The starting design was an antibody Fv that lay across several strands and an adjoining helix of its target, acylphosphatase. The heavy chain met both helix and strands, while the light chain sat mainly on the strands. All structures and changes in binding described here were computed, and none was measured experimentally.

Target sequence: MEKELSCSYLVRIEGRVQGVWYRRWTEQQAKKRDLSGWVKNLPDGAVEALVSGPESGVRQMLQDFQNGPSAAEVLSVEARECDPPAKTGFHLIKST

Starting design: VH: EVQLQESGPSLVKPSQTLSLTCSVTGDSVSSQNWSWIRKFPGNKLEYMGYINLLGITHYHPSLKSRISITRDTSKNQHYLQLSSVTTEDTATYYCANGLMDYWGEGTLVTVSA VL: DIVLTQSPATLSVTPGDSVSLSCRASQSSQRLVHWYQQKSHESPRLLIKYISKLESGIPSRFSGSGSGTDFTLSINSVETEDFGMYFCQQYHKGLATFGGGTKLEIK

Folding the sequences together gives this model.
């Protein structure tokens, strides 16, 4: 059985990305690709996400972040490899 | 800290291709968006375009027929090529990250016969 | 196509004066307006993002305001290090447009 390599990325999305359904849209995209992780709004107006799973799905997710939902305007996507999440599944996190 | 440094020839003849390199330190060229901006004589800034973390490019419409932005992840560099230059392309060229909160020092390119 | 019109083109002041620099956009940006400073022989420096968010390390005498198509950069009590060019910048569909700039110079 051939196994695709797994990877995890911590992602920061800047632009007009809050109040435009970005977190729910992220959850929908991640679930389509069977990715684990989470997404939250940051106090400075950015969105932060962790996406984890098969490399091809994570790369597609990074491409999806460049566009966001239709109401968003994404100015920057920054991503850095990180440790996998502690929980499986994809979670919407309340911002603090 | 992200640091950016432009390099390339300072003089280019009309009709040739202007080619510049941006060397990135303190971050991976594959971890965010990278932009090119130029400043004309008279202090006018023009945004040229960017390459995103996946290597996909977006160009200002006025330049789309002449511009190419590429990268080399092994060298941690990204590149600007502008073809068919004229004297109107004389400018200081800057590389920056996607949010333009980090800028290189800029390099003056003169297009002259 | 987005056009950003900055006024005045040149503003001559004495250190200690308070000033406002105007930027008018041809289309609304939905808050994607930033301000840059460029001093002689330096690269541009981001001062304010998203109309009014002061970048880390920028003095509190700088502030931004505005809505719709009209935006203002204010400097309370100009210091000698503040002289230089100021540009507003708007994003639209992921691409940036800069205004023509205002030169802030010593009177």
């Amino acid at each position: 059985m051939e196994k695709e390599l797994s990877c995890s990325y911590l992602v920061r999305i800047e632009g007009r990305v809050q109040g435009v359904w970005y977190r729910r849209w992220t959850e929908q995209q991640a679930k389509k690709r069977d990715l684990s992780g989470w997404v939250k709004n940051l106090p400075d107006g950015a969105v932060e996400a962790l996406v984890s799973g098969p490399e091809s799905g994570v790369r597609q997710m990074l491409q999806d972040f460049q566009n966001g939902p239709s109401a968003a305007e994404v100015l920057s996507v920054e991503a850095r490899e990180c440790d996998p999440p502690a929980k499986t599944g994809f979670h919407l996190i309340k911002s603090t | 800290e992200v640091q950016l440094q432009e390099s390339g020839p300072s003089l280019v003849k009309p009709s040739q291709t202007l080619s510049l390199t941006c060397s990135v330190t303190g971050d991976s060229v594959s971890s965010q968006n990278w932009s090119w901006i130029r400043k004309f004589p008279g202090n006018k800034l023009e945004y040229m375009g960017y390459i995103n973390l996946l290597g996909i490019t977006h160009y200002h419409p006025s330049l789309k027929s002449r511009i190419s932005i590429t990268r080399d992840t092994s060298k941690n560099q990204h590149y600007l090529q502008l073809s068919s230059v004229t004297t109107e392309d004389t400018a200081t060229y800057y590389c920056a990250n996607g949010l333009m909160d980090y800028w290189g020092e800029g390099t003056l390119v003169t297009v002259s016969a | 196509d987005i056009v950003l019109t900055q006024s005045p083109a040149t503003l001559s002041v004495t250190p200690g004066d308070s000033v406002s620099l105007s930027c008018r956009a041809s289309q609304s940006s939905q808050r994607l307006v930033h301000w840059y400073q460029q001093k002689s022989h330096e690269s541009p420096r981001l001062l304010i993002k998203y109309i009014s968010k002061l970048e880390s390390g920028i003095p509190s005498r700088f502030s931004g305001s505005g809505s719709g198509t009209d935006f203002t950069l204010s400097i309370n009590s100009v210091e000698t290090e503040d002289f230089g060019m100021y540009f507003c910048q708007q994003y639209h569909k992921g691409l940036a447009t800069f205004g023509g700039g205002t030169k802030l110079e010593i009177k």

Residues are numbered sequentially along each chain rather than by an antibody scheme. Each step was made on the working design, the best so far, which was initially the starting design.

Step 1 combined heavy L54Q + light Q30Y + light G94K. Heavy Leu54 had rested against target Leu62 and Gln63, light Gln30 had hydrogen-bonded to target Arg16, and the light Gly94 backbone to target Glu73. Computed binding went down, and the edits were dropped. Light Lys94 added hydrogen bonds to target Asn67 and the Gln66 backbone, but heavy Gln54 lost Leu62, and light Tyr30 touched Arg16 without bonding to it. Those losses may have outweighed the gain.

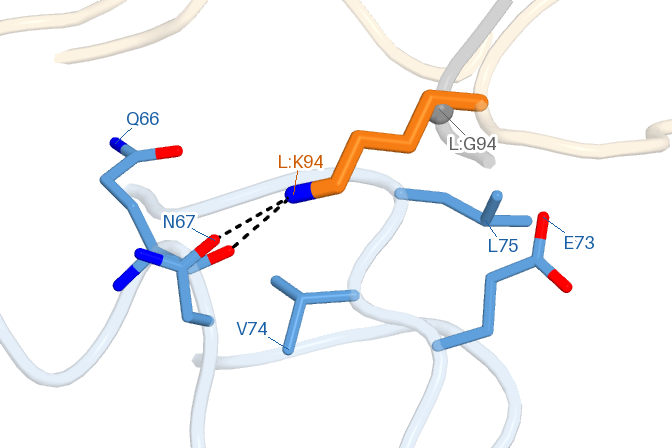
Light G94K is shown near target Gln66, Asn67 and Glu73, with the old residue gray, the new side chain orange and target residues blue. Here and below, any dashes link polar atoms that lie close in one sampled model; some don't hold up in repeat predictions, and the text doesn't count them.

Step 2 made heavy D27G + heavy L53Y + light Y50D. Heavy Asp27 had formed a salt bridge with target Arg80, and heavy Leu53 had lain against target Gln66, Val77 and Ala79. Light Tyr50 had hydrogen-bonded to target Glu14 and the Gly15 backbone. Computed binding fell sharply, and the Fv could not be placed reliably. An aspartate near Glu14 might be repelled, although no edit was isolated.

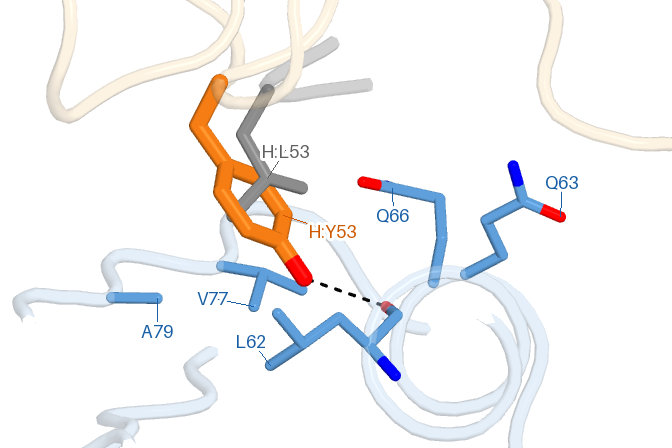
Heavy L53Y is shown with target Gln66, Val77 and Ala79.

In step 3, heavy D27N + light L32Y neutralized the partner of target Arg80 and enlarged a leucine nestled among target Gly15, Glu73 and Leu75. Computed binding went far down, leaving no dependable pose. Either the missing charge or crowding by tyrosine could have been responsible.

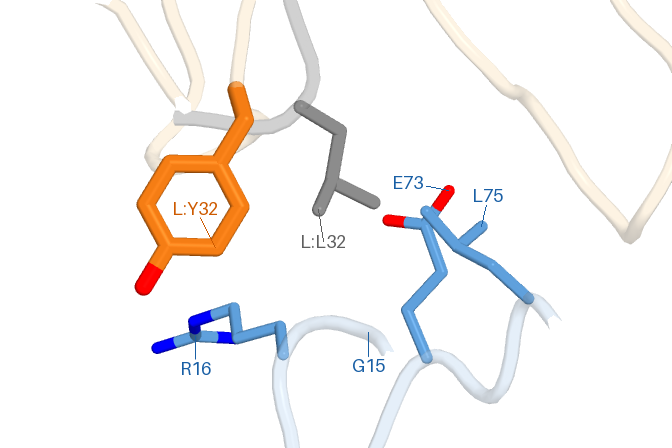
Light L32Y appears among target Gly15, Arg16, Glu73 and Leu75.

Step 4 introduced heavy L99R + light S29D + light Y91F. Heavy Leu99 had touched target Glu14 and Ser76, light Tyr91 had leaned on target Leu75, and light Ser29 had no lasting contact. There was a large drop in computed binding, and the arrangement became uncertain. Arginine could in principle pair with Glu14, but may have fitted the leucine's space poorly.

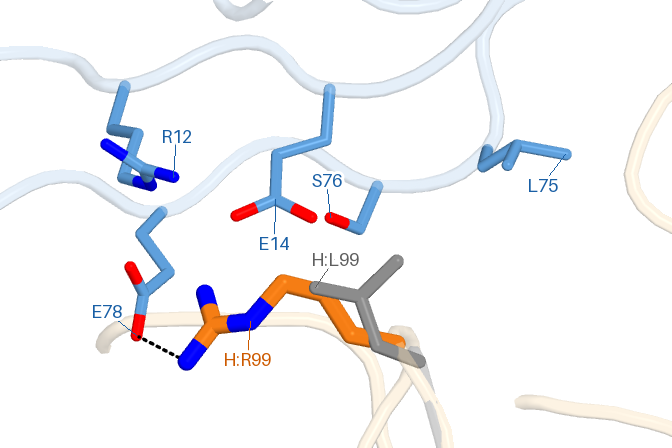
Heavy L99R is shown beside target Glu14, Leu75 and Ser76.

Step 5 tried heavy L54M + heavy I56L + light H92Y. Both heavy residues had contacted Gln63 on the target helix, with Leu54 also reaching Leu62, while light His92 had only grazed target Glu73. Computed binding went down steeply. Heavy Met54 exchanged Gln63 for target Arg59, and the other two positions kept their contacts. This small rearrangement does not explain so large a loss.

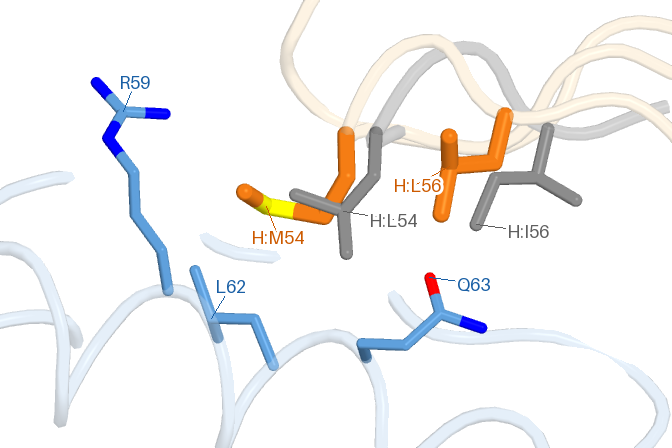
Heavy L54M + heavy I56L are shown with target Arg59, Leu62 and Gln63.

Step 6, heavy G98F + light S29Y, replaced a glycine that had brushed target Leu75 and a serine with no steady partner. Computed binding dropped greatly, and no trustworthy complex emerged. The heavy CDR3 loop may need the small size or backbone freedom of glycine.

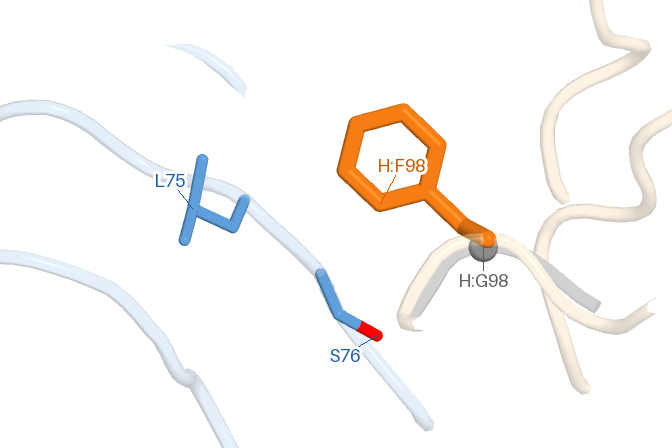
Heavy G98F is drawn next to target Leu75 and Ser76.

Step 7 used heavy G98W + light Y50R, changing that same glycine and the tyrosine bonded to target Glu14 and Gly15. Computed binding again went far down, with the pose unresolved. Although arginine complements Glu14 in charge, it may not replace a flat ring against Gly15, and tryptophan may have crowded the loop.

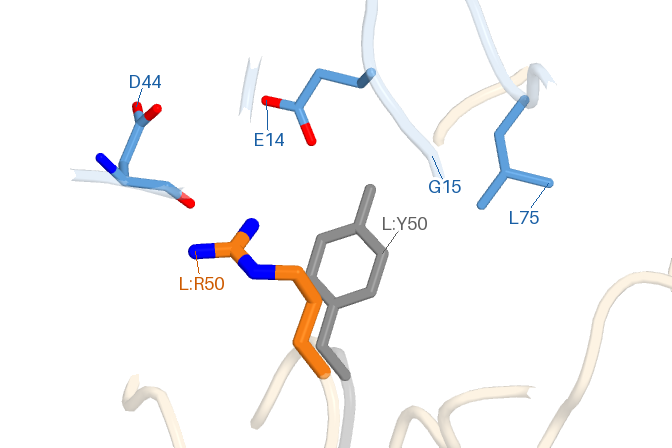
Light Y50R is overlaid on the working design's pose near target Glu14, Gly15 and Asp44.

In step 8, heavy L99N + light K53Q altered the leucine against target Glu14 and Ser76 and a lysine that had hydrogen-bonded to the target Asp44 backbone. Computed binding fell a long way. Heavy Asn99 made hydrogen bonds to both Glu14 and Ser76, while light Gln53 scarcely reached Asp44. Burying a polar group costs it its bonds to water, so the new bonds may have been worth less than the leucine's packing.

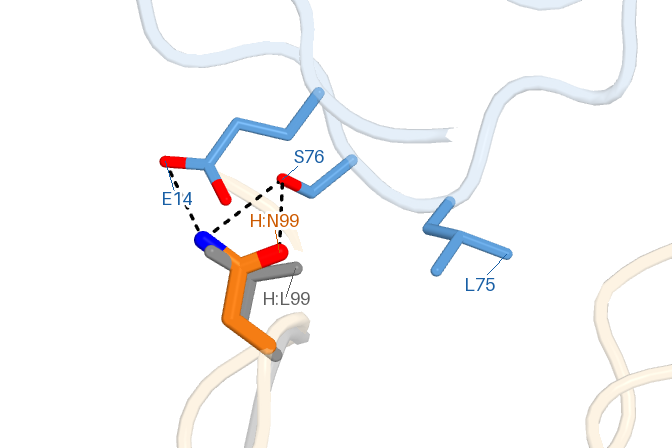
Heavy L99N is shown with target Glu14, Leu75 and Ser76.

Step 9 joined heavy N33G + heavy G98L + light Y50H. Heavy Asn33 had lightly touched target Gln66 and Leu75 through Val77, heavy Gly98 had grazed Leu75, and light Tyr50 had bonded to target Glu14 and Gly15. Computed binding went sharply down, without a reliable placement. Histidine may be too short to reproduce the tyrosine's bonds, though either heavy edit could also have contributed.

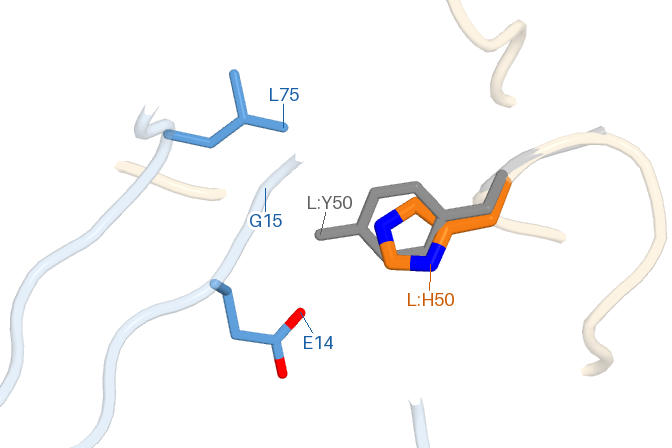
Light Y50H is overlaid on the working design's pose beside target Glu14, Gly15 and Leu75.

Step 10 made heavy L53K + heavy I56Y + light L32S, replacing aliphatic side chains that had lain against target Val77 and Ala79, Gln63, and Gly15 and Leu75, respectively. The fall in computed binding was large, and the pose was uncertain. Lysine and serine probably suited the nonpolar patches less well than leucine had.

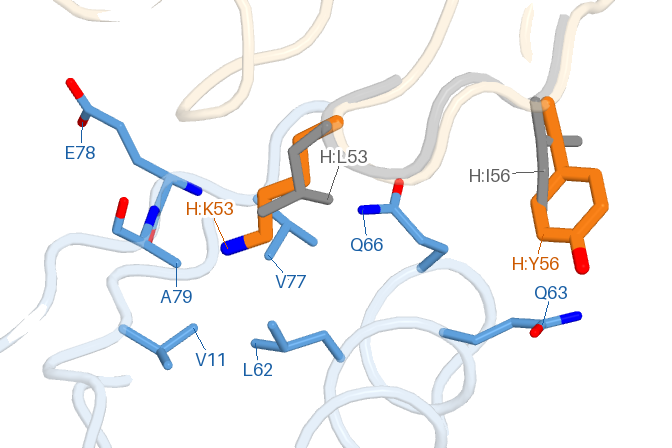
Heavy L53K + heavy I56Y are laid onto the working design's pose near target Gln63, Gln66, Val77 and Ala79.

Step 11, heavy D27Y + light Y50R + light Y91F, changed partners of target Arg80, Glu14 and Leu75, respectively. Computed binding went down heavily, and no contacts could be assigned with confidence. Removing the salt bridge and the light Tyr50 ring together was a plausible cause.

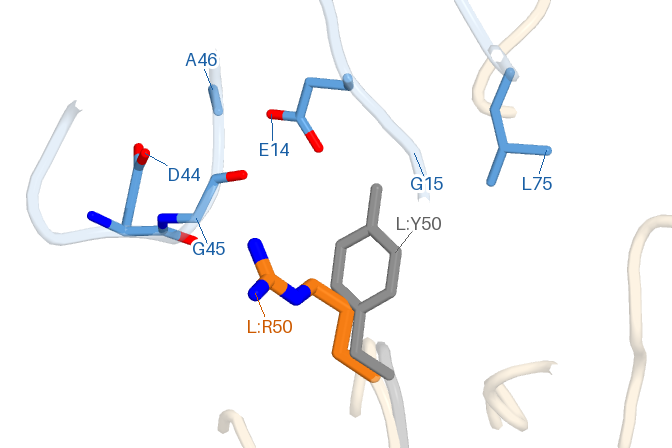
Light Y50R is laid onto the working design's pose among target Glu14, Gly15, Asp44 and Leu75.

Step 12 applied heavy N33Q + heavy L54E + light Y50N to the loosely engaged asparagine, the leucine on target Leu62 and Gln63, and the tyrosine at target Glu14 and Gly15. Computed binding dropped steeply, with no clear docking. A charge beside Leu62 and a short amide replacing the ring may both have been unfavorable.

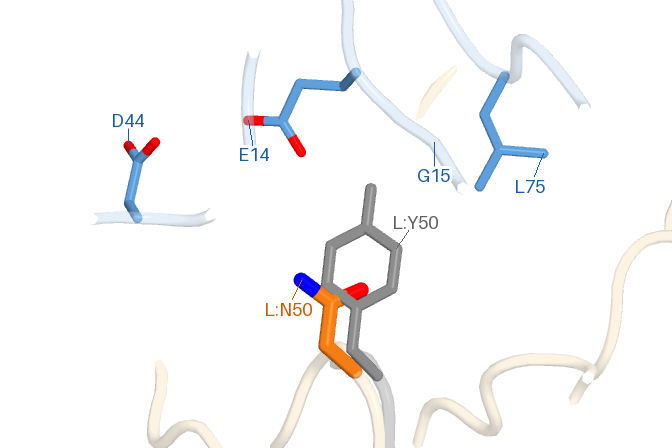
Light Y50N is superimposed on the working design's pose with target Glu14, Gly15 and Leu75.

In step 13, heavy D27T + heavy L54I + light Y50L replaced residues facing target Arg80, Leu62 and Glu14, respectively. Computed binding went far down, and the complex was poorly defined. Threonine cannot form a salt bridge and leucine has no hydroxyl, so the loss need not reflect the milder isoleucine edit.

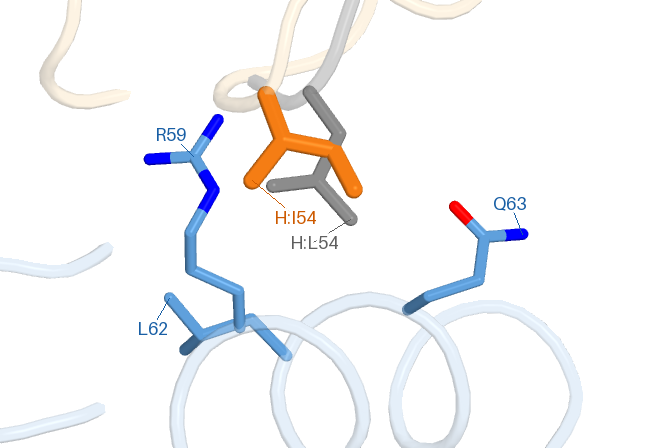
Heavy L54I is shown near target Arg59, Leu62 and Gln63.

Step 14 tested heavy D27S + heavy L53K + light Y50M, at positions that had contacted target Arg80, Val77 and Glu14, respectively. A large decline in computed binding followed, again without a credible pose, perhaps because polar bonds were removed while a charge entered a nonpolar patch. The starting design remained the working design.

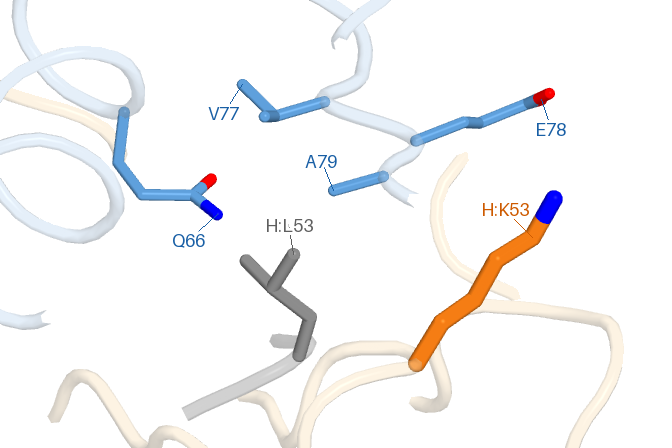
Heavy L53K appears with target Gln66, Val77, Glu78 and Ala79.

Step 15 paired heavy D101Y + light Y91W. Heavy Asp101 had made no steady contact, and light Tyr91 had rested on target Leu75. Computed binding went up, and both edits entered the working design. Heavy Tyr101 lay against target Glu14 and hydrogen-bonded to it, while light Trp91 stayed on Leu75. The new contact, removal of an acid near Glu14 or the broader ring could each have helped.

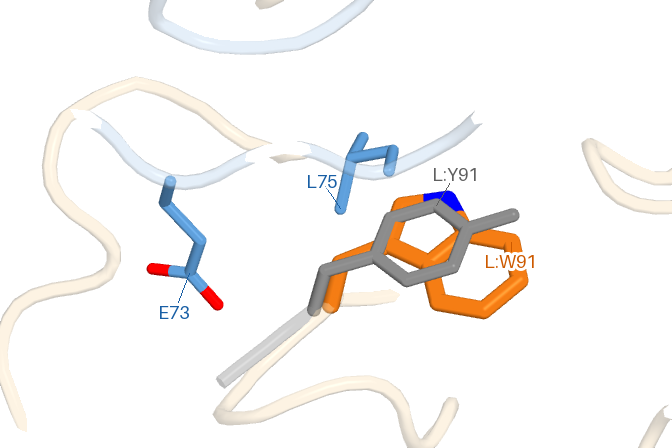
Light Y91W is shown beside target Glu73 and Leu75.

Step 16 made heavy S30T + light K53L + light G94K. Heavy Ser30 had lacked a steady partner, light Lys53 had bonded to the target Asp44 backbone, and light Gly94 by now only grazed target Glu73. Computed binding rose, and all three edits were carried forward. Light Lys94 hydrogen-bonded to the backbones of target Gln66 and Val74, and through its own backbone to Glu73. Heavy Thr30 remained unengaged, and light Leu53 hardly met Asp44. Elsewhere, heavy Asn33 gained a bond to the target Leu75 backbone, and light Leu32 settled against target Gly15. Lys94 plausibly helped, since its amine suits backbone carbonyls, but it was never tested alone and had accompanied a loss in step 1.

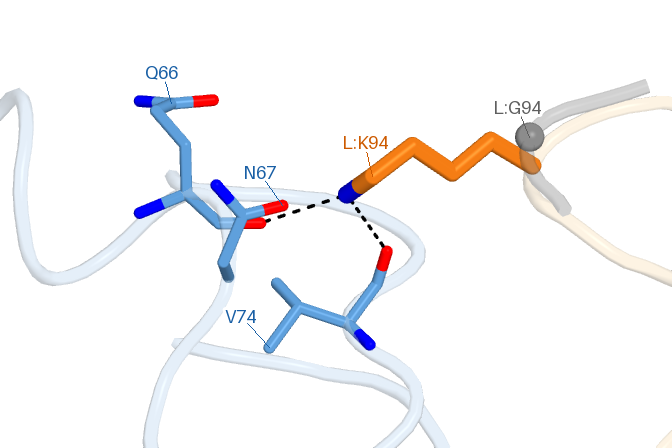
Light G94K is drawn with target Gln66, Asn67 and Val74.

Step 17 introduced heavy S31Y + heavy L99P + light K94L. Heavy Ser31 had shared a backbone hydrogen bond with target Ala79 and touched Arg80, heavy Leu99 had covered target Glu14, Leu75 and Ser76, and light Lys94 had made the bonds just described. Computed binding went down sharply, and the edits were discarded. Heavy Tyr31 kept the backbone bond and added packing on Ala79, but heavy Pro99 retained only Ser76, and light Leu94 only the Glu73 bond. Heavy Leu54 also left target Leu62. These losses probably outweighed the added packing, including that of heavy Asn33 and Asn52.

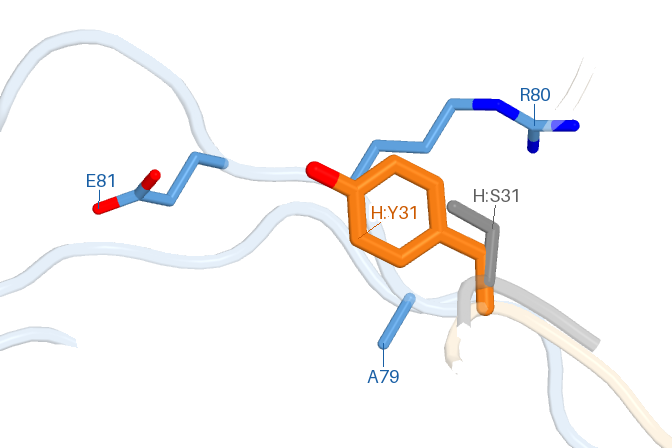
Heavy S31Y is shown alongside target Ala79, Arg80 and Glu81.

The best design overall was that of step 16, carrying heavy S30T + heavy D101Y + light K53L + light Y91W + light G94K. Its computed binding was far above that of the start, and its interface was predicted with confidence.

Final design: VH: EVQLQESGPSLVKPSQTLSLTCSVTGDSVTSQNWSWIRKFPGNKLEYMGYINLLGITHYHPSLKSRISITRDTSKNQHYLQLSSVTTEDTATYYCANGLMYYWGEGTLVTVSA VL: DIVLTQSPATLSVTPGDSVSLSCRASQSSQRLVHWYQQKSHESPRLLIKYISLLESGIPSRFSGSGSGTDFTLSINSVETEDFGMYFCQQWHKKLATFGGGTKLEIK

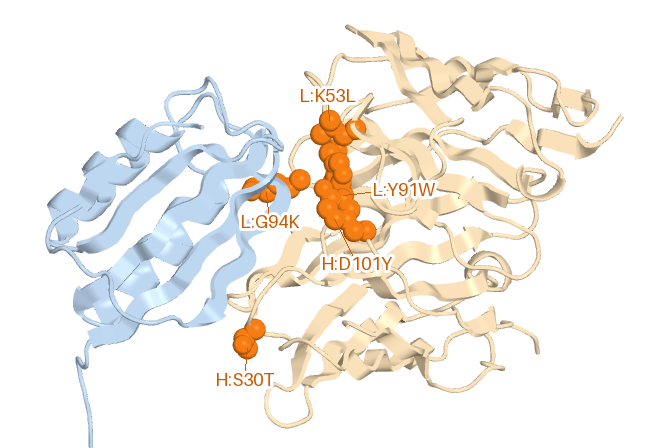
The final complex is shown with the target pale blue, the binder pale orange and the side chains that differ from the start as orange spheres.

For this target, the predictions favor nonpolar cover over target Leu75, supplied by light Leu32, light Trp91 and heavy Leu99, with tyrosines at light 50 and heavy 101 hydrogen-bonding to target Glu14. They also favor leucines at heavy 53 and 54, against target Val77 and Ala79 and the helix. Around these sit an acid at heavy 27 for target Arg80, a glutamine at light 30 for target Arg16, and a lysine at light 94 for the target backbone. Backbone bonds from heavy 31 to target Ala79, and from light 93 and 94 to target Glu73, further anchor the interface. Because edits always came in groups, each preference is an inference. With that caution, the predictions argue against replacing light Tyr50 or heavy Asp27, enlarging heavy Gly98, or exchanging the interface leucines for polar or charged residues, even where new hydrogen bonds result.